# Reworking a two-helix minibinder against a DUF7674 protein

The surface this binder covers mixes aromatic side chains with acidic ones, spread over helices and adjoining loops. It belongs to a DUF7674 domain-containing protein from a Gammaproteobacteria bacterium. None of the binders here has been made or tested, so every structure and binding effect is a prediction.

Target sequence: MTLLELYNTCRKRFPELVHKVDEEHKRLWGSVGEEFAYSWFETLAHTLNHEMNHGVDPVELAGLFEYLEETYLTGDEEVKNCIDVGFTESLFWQVPPTKAARYWLLLPNTLKDLYIDFHDTKPA

Starting minibinder, 65 residues: MLERIIERLRYRFDIFREEAFLMIEKRRREEGLSEEEVESAYEKISDFLDRHFAFEADVLRKKSQ

Here is the predicted structure of the unmutated complex.
């Protein structure tokens, strides 16, 4: 799986979420497009962080987390780097530990490992 | 440990700078931005990224204390 394929398949799989992330990315960065994947996936992480802070049911995020794990495991090195550096580094940013714990429990082990490898700790 | 984390953060922000430059060039082509508008956009985004890097680095340093 290539980075372009990741960008396109994500949009097909999660159209409502993608719409929300696209609007936020345009607001912050001025544009959207396949060439801006790293900042887009960071924006995705912050969108999820916002929803976590507002108490979204963790089950509603599980499908996306599983998709990202599968994509990491099957993707090329650029896809792996985008999910690691773009998305996972920024996940749980400014989410209090008491709120983060519920979502961490559902986070797939692949993504947990990436998070801990960078942050040297859990978010909770 | 902290040096590794800050180096990884800088790596991510270097990628963001590259993407930001591509976004400005796309806007130049699509919107017909003047030289002054392009220069202003580069300055604004560079300042934005510098401030965000500094903020995130500070937060990470405090967490390591």
């Amino acid at each position: 799986m290539t980075l372009l394929e990741l960008y396109n398949t994500c949009r097909k799989r999660f159209p409502e979420l993608v719409h929300k992330v696209d609007e936020e990315h345009k607001r912050l960065w001025g544009s959207v497009g396949e060439e801006f994947a790293y900042s887009w996936f960071e924006t995705l992480a912050h969108t999820l962080n916002h929803e976590m802070n507002h108490g979204v049911d963790p089950v509603e995020l599980a499908g996306l987390f599983e998709y990202l794990e599968e994509t990491y495991l099957t993707g090329d090195e650029e896809v792996k780097n985008c999910i690691d550096v773009g998305f996972t580094e920024s996940l749980f940013w400014q989410v209090p530990p008491t709120k983060a714990a519920r979502y961490w429990l559902l986070l797939p082990n692949t993504l947990k490992d990436l998070y801990i490898d960078f942050h040297d700790t859990k978010p909770a | 440990m902290l040096e590794r984390i800050i180096e990884r953060l800088r790596y991510r922000f270097d990628i963001f700078r590259e993407e930001a430059f591509l976004m400005i060039e796309k806007r130049r082509r699509e919107e017909g931005l003047s030289e002054e508008e392009v220069e202003s956009a580069y300055e604004k985004i560079s300042d934005f990224l510098d401030r965000h890097f500094a903020f995130e680095a500070d937060v990470l340093r405090k967490k390591s204390q």

The binder's first helix runs from target F118 and D120, past the acidic D84, E89 and E42, to an aromatic patch of W29, F36 and Y38. Its second helix touches target W29 and W93. Each mutant carries replacements in the binder and is compared with the reference, the best design so far.

## What do I to M at position 5, E to F at position 19 and K to L at position 26 do?

Result: The mutant scores far below the starting design, which remains the reference.

Binder E19 hydrogen-bonds to the backbone of target A37, Y38 and S39, and to the S39 side chain. Binder K26 bonds to the backbone of target V32, while binder I5 rests on target F118. Phenylalanine and leucine side chains cannot form those bonds, a plausible cost, though the mutant has no reliable binding pose to inspect.

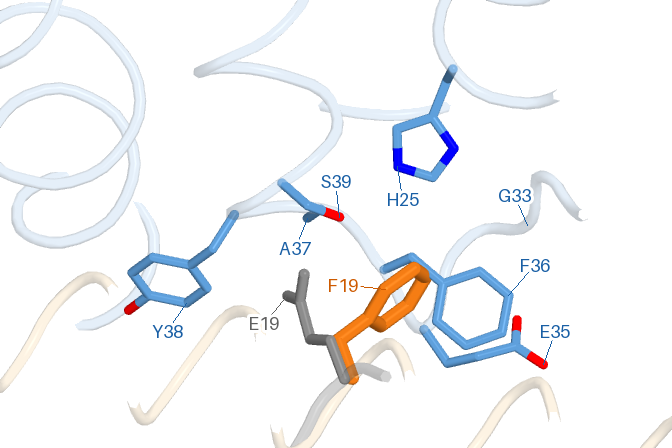
E to F at position 19, overlaid on the reference pose near target F36, A37, Y38 and S39, with the old side chain gray, the new one orange and target residues blue. Throughout, dashed lines are the polar contacts of just the one model drawn; only those that persist from model to model count as bonds in the text.

## How about R to E at position 4, R to Y at position 8 and M to R at position 23?

Result: These replacements are predicted to diminish binding sharply.

In the reference, R4 forms a salt bridge with target D120, R8 pairs with target D84 and E89, and M23 nestles among target H25, W29 and F36. The mutant cannot be placed with confidence. It may suffer from facing acid with acid, removing a positive charge, or putting a charge where a nonpolar chain fits.

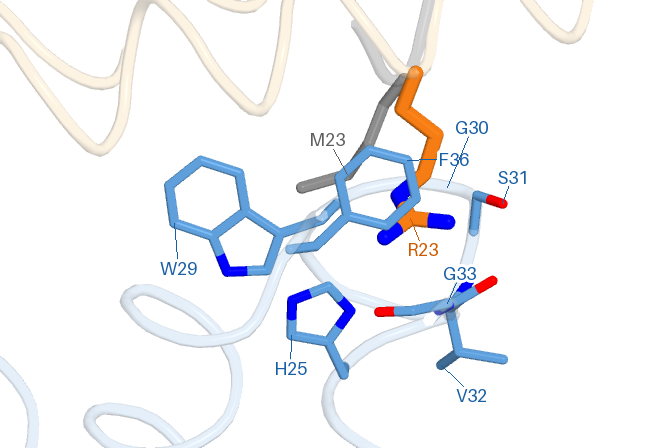
M to R at position 23, overlaid on the reference pose beside target H25, W29, S31 and F36.

## What follows from I to L at position 6, Y to R at position 42 and K to R at position 63?

Result: The combination is predicted to boost binding and becomes the reference.

Binder positions 6 and 42 have no consistent contact with the target before or after. Neither does K63, but R63, near the end of the second helix, lies against target H119 and hydrogen-bonds to its backbone and side chain. Arginine's broad, flat tip offers more bonding geometries than lysine's amine. That may explain the gain, although the other replacements could contribute.

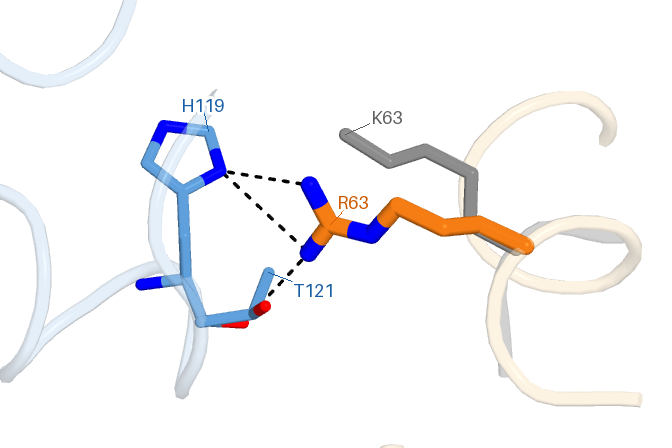
K to R at position 63, with target H119 and T121.

## What happens with R to Y at positions 8 and 12, plus I to W at position 15?

Result: This mutant scores far below the reference.

Like R8, binder R12 faces the target's acids, forming salt bridges with E42 and E89. Binder I15 sits against target Y38. The new aromatic rings add bulk and cannot pair with negative charges, which may be why no dependable pose emerges.

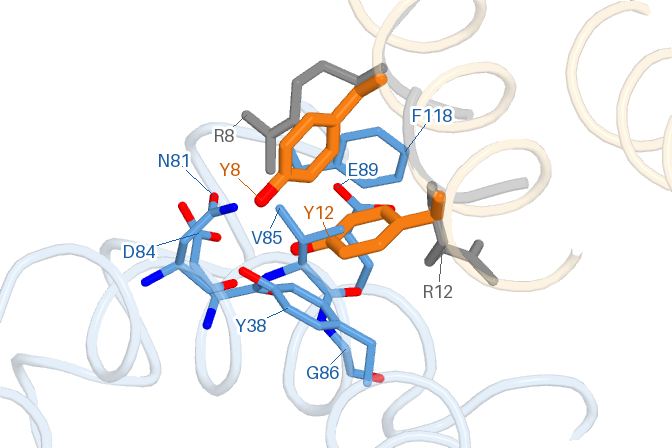
R to Y at positions 8 and 12, overlaid on the reference pose near target D84, V85, E89 and F118.

## How do L to Y at position 49 and V to A at position 59 fare?

Result: The pair is predicted to be strongly deleterious.

Both positions are on the binder's second helix, where L49 meets target W29 and V59 meets target W93. Tyrosine might crowd the first tryptophan, and alanine might fall short of the second. The mutant's placement is too uncertain to confirm either idea.

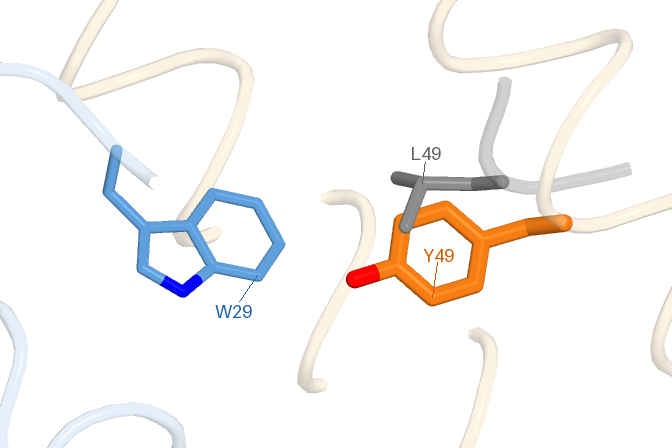
L to Y at position 49, beside target W29.

## What about R to A at position 8 and L to P at position 22?

Result: Predicted binding is greatly diminished.

Alanine cannot keep R8's salt bridges or match its reach toward target F118. Binder L22 leans on target F36 from within the first helix, where proline, lacking a backbone NH, tends to cause a kink. Either change could account for the absence of a convincing pose.

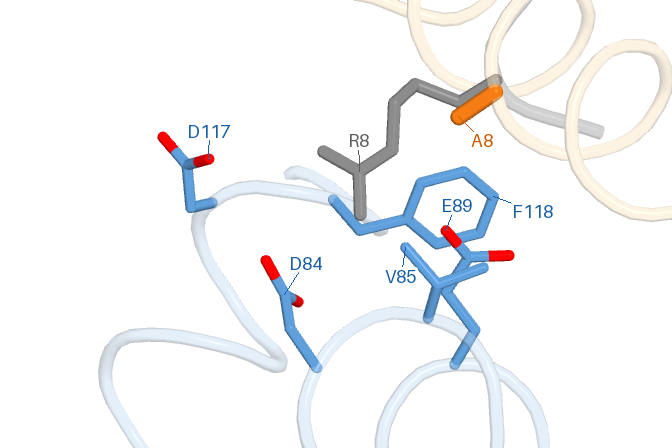
R to A at position 8, overlaid on the reference pose near target D84, E89 and F118.

## Where do R to L at position 12 and F to N at position 16 lead?

Result: The mutant scores far below the reference.

Leucine removes the charge that binder R12 presents to target E42 and E89. Asparagine puts a small polar group where binder F16 fits against target W29, Y38, S39 and E42. No trustworthy complex is predicted, perhaps because charge pairing and nonpolar packing both suffer.

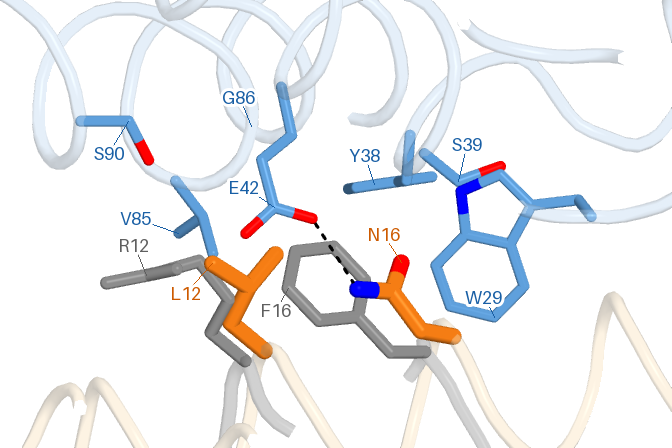
R to L at position 12 and F to N at position 16, among target W29, Y38, E42 and V85.

## What do F to I at position 16 and A to G at position 54 do?

Result: They are predicted to be beneficial together, and both carry forward into the reference.

Binder I16 keeps the contacts with target W29, Y38 and S39, though here it no longer reaches E42. A branched hydrocarbon therefore appears sufficient in place of the ring. Binder position 54 makes no lasting contact as either residue, and the contacts do not clearly explain the gain.

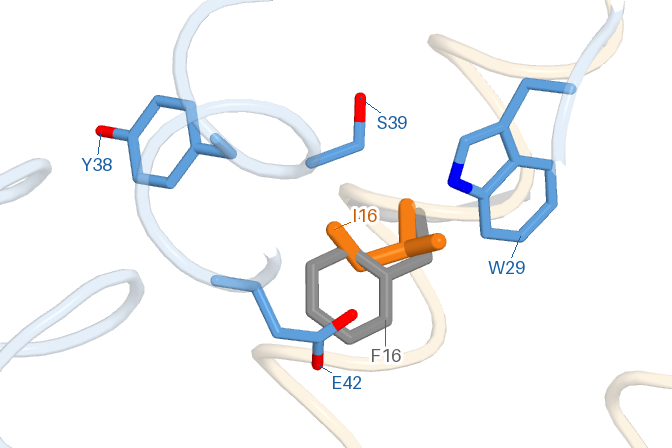
F to I at position 16, with target W29, Y38, S39 and E42.

## How about M to L at position 1, R to H at position 12 and E to S at position 56?

Result: A large drop in binding is predicted.

In the reference, M1 only grazes target D120, E56 lies against target W93, and R12 bridges to target E42 and E89. Histidine is shorter than arginine and mostly uncharged at neutral pH, while serine offers the tryptophan little surface. These are possible causes only, since the mutant's pose is unresolved.

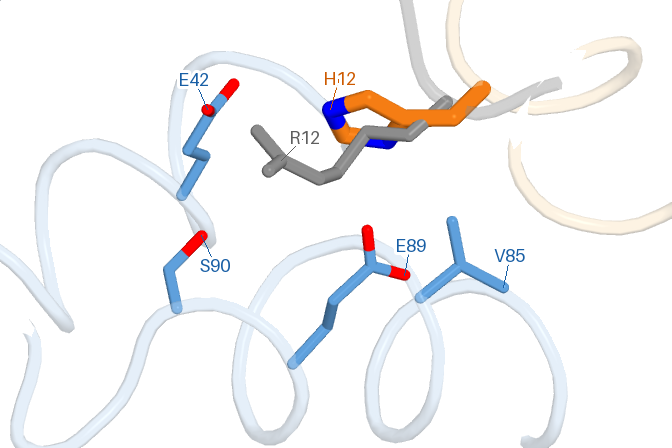
R to H at position 12, with target E42, V85, E89 and S90.

## What comes of Y to W at position 11 and R to T at position 12?

Result: The replacements are predicted to be highly deleterious.

Binder W11 still touches target V85 but loses tyrosine's hydrogen bond to target N81. Binder T12 stays against target V85 and E89 and hydrogen-bonds to the latter, yet the salt bridges are gone. Keeping the packing seems insufficient when these polar interactions change.

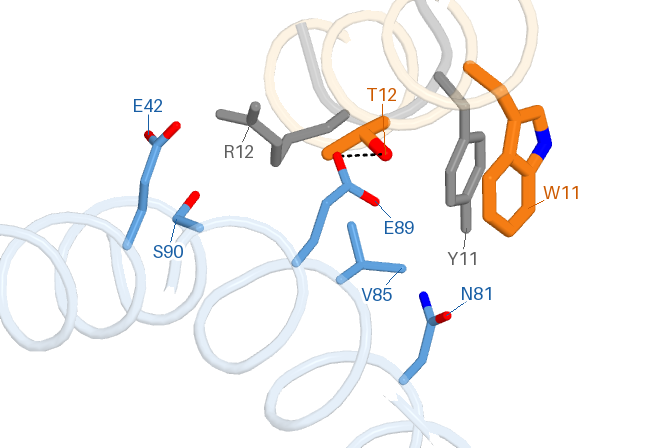
Y to W at position 11 and R to T at position 12, near target E42, N81, V85 and E89.

## What happens with I to K at position 5, R to D at position 8 and I to V at position 15?

Result: This combination scores far below the reference.

Aspartate at binder position 8 would likely repel target D84 and E89, which arginine attracts. The other replacements put a charge beside target F118 and trim the side chain meeting target Y38. With no reliable pose, their shares of the loss are unknown.

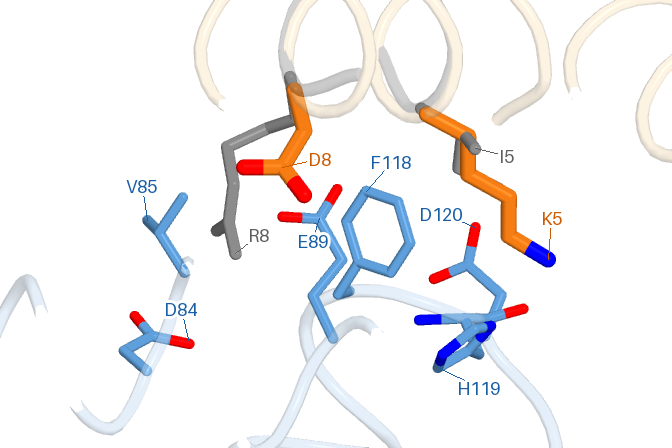
I to K at position 5 and R to D at position 8, overlaid on the reference pose near target D84, E89 and F118.

## How do R to V at position 8 and L to A at position 9 fare?

Result: They are predicted to diminish binding greatly.

Binder V8 retains contact with target F118 but forms no salt bridges. Binder A9, like L9, just brushes target E89 and F118. Farther along, binder I16 trades its contact with target Y38 for one with E42. The lost charge pairing is the likeliest cause, though it is not isolated.

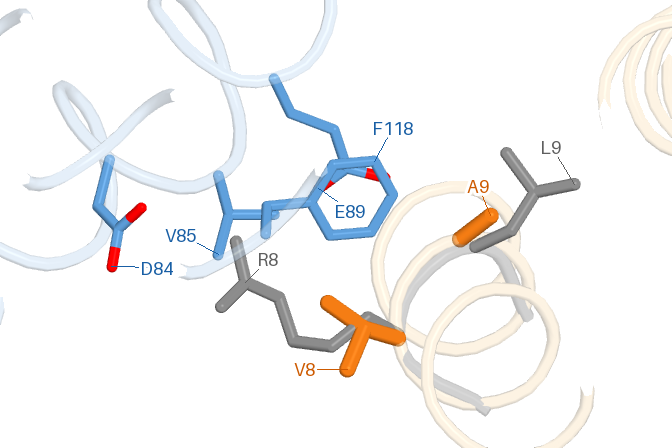
R to V at position 8 and L to A at position 9, with target D84, V85, E89 and F118.

## What about L to K at position 9 and R to T at position 63?

Result: The mutant scores far below the reference.

Threonine is probably too short to reproduce binder R63's bonds to target H119. Lysine adds a charge where binder L9 only skims target E89 and F118, and might disturb the binder's own packing. The resulting complex is too uncertain to read contacts from.

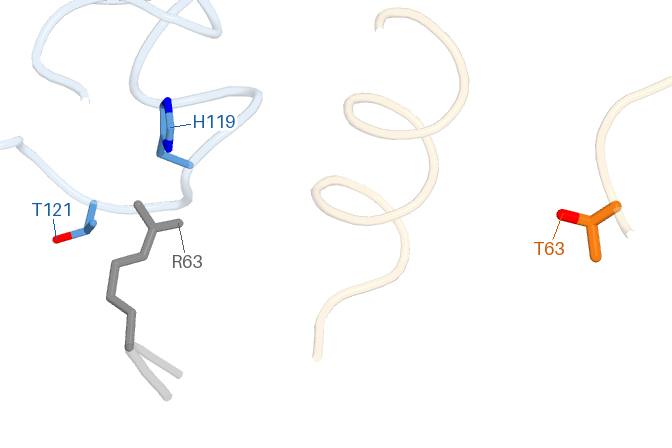
R to T at position 63, overlaid on the reference pose beside target H119 and T121.

## What follows from R to I at position 12 and L to M at position 60?

Result: The pair is predicted to be deleterious.

Binder I12 contacts target Y38 and V85, giving up the salt bridges to E42 and E89. Binder M60 makes glancing contact with target W93, F118 and H119, where L60 has nothing steady. These added contacts may cushion the loss, which is smaller than in the other mutants at position 12.

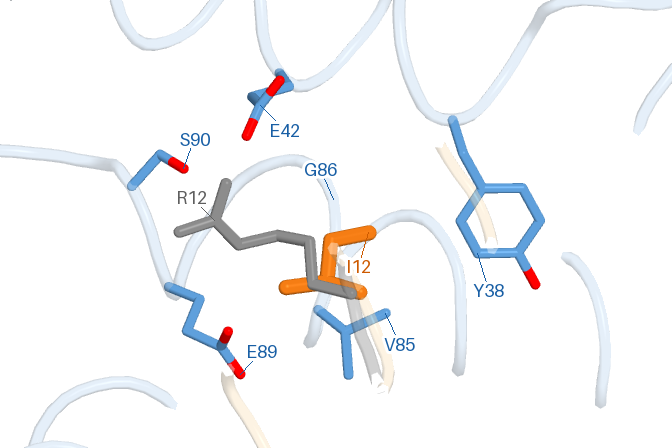
R to I at position 12, among target Y38, E42, V85 and E89.

## Where do M to S at position 1 and H to E at position 52 lead?

Result: This mutant scores above the reference and takes its place.

At the binder's N terminus, M1's faint contact with target D120 becomes a hydrogen bond from the S1 backbone. A smaller side chain may let the chain end approach the acid. Binder position 52 has no steady contact before or after, but an indirect contribution remains possible.

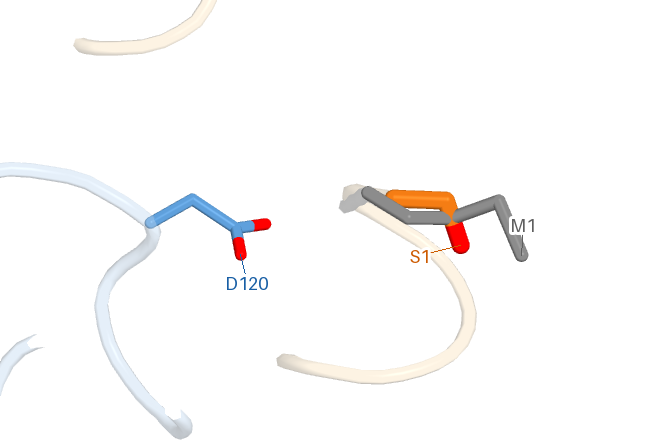
M to S at position 1, beside target D120.

## What do L to R at position 9 and I to L at position 45 do?

Result: Binding is predicted to diminish steeply.

Binder R9 now presses against target E89, W93 and F118, and binder L45 preserves the contact with target W29. However, binder R63 loses all its interactions with target H119. The long new arginine may displace it, so a fuller contact at one position could come at a greater cost elsewhere.

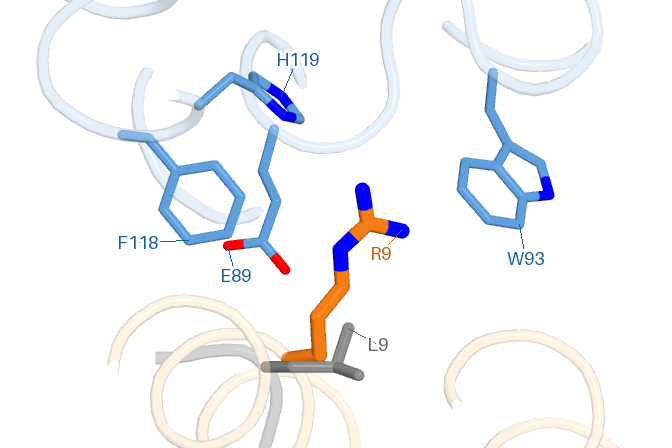
L to R at position 9, with target E89, W93, F118 and H119.

## How about R to F at position 8, V to R at position 59 and R to N at position 63?

Result: The set is predicted to be severely deleterious.

Binder F8 cannot form arginine's salt bridges to target D84 and E89. Binder R59 puts a long, charged chain where valine meets target W93, and binder N63 has less reach toward target H119. Any of these could underlie the lack of a credible pose.

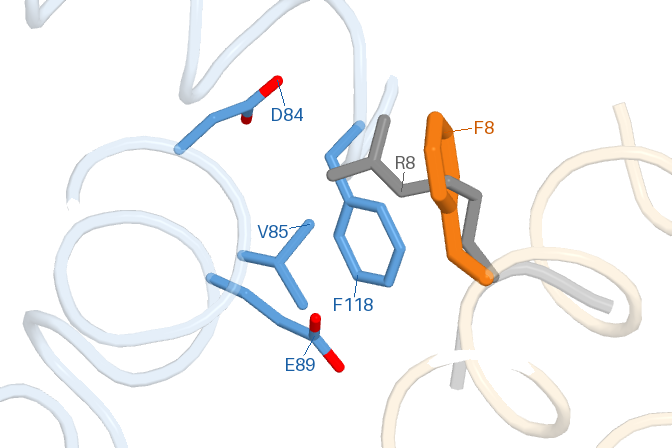
R to F at position 8, near target D84, V85, E89 and F118.

## The resulting design and what this target wants

The best design is the mutant that introduces S1 and E52, and it also inherits L6, R42, R63, I16 and G54. It scores far above the start, and its interface is predicted with confidence.

Final sequence: SLERILERLRYRFDIIREEAFLMIEKRRREEGLSEEEVESAREKISDFLDREFGFEADVLRKRSQ

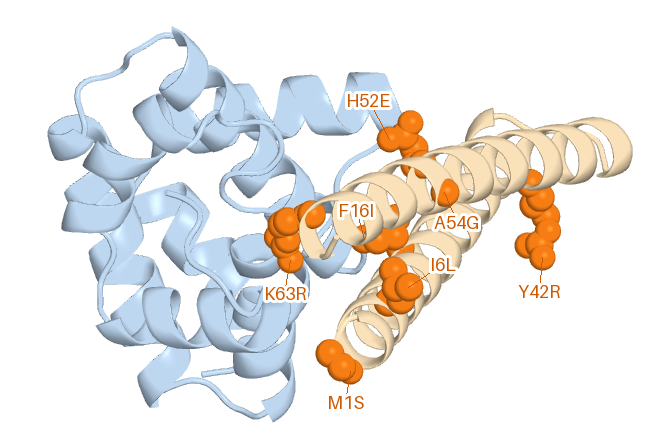
The whole final complex, with the target pale blue, the binder pale orange and side chains that differ from the start as orange spheres.

The predictions favor arginine at binder positions 8 and 12, facing target D84, E89 and E42. Every mutant that replaces either scores lower, although always alongside other replacements. They also favor keeping the binder's polar anchors: R4 by target D117, F118 and D120, Y11 by target N81, E19 by the backbone of target A37 to S39, and R63 by target H119. A small residue at position 1 appears to suit target D120.

Against the aromatic surfaces, the favored side chains are mostly nonpolar: binder I5 on target F118, binder I15, I16, A20, M23 and I45 around target W29, F36 and Y38, and binder F55, V59 and L60 on target W93.

The predictions argue against neutralizing or reversing the interface arginines, trading hydrogen-bonding anchors for hydrophobic bulk, and putting charges into those nonpolar contacts. Proline within the first helix and a long positive side chain at position 9 also appear only in mutants that score far lower.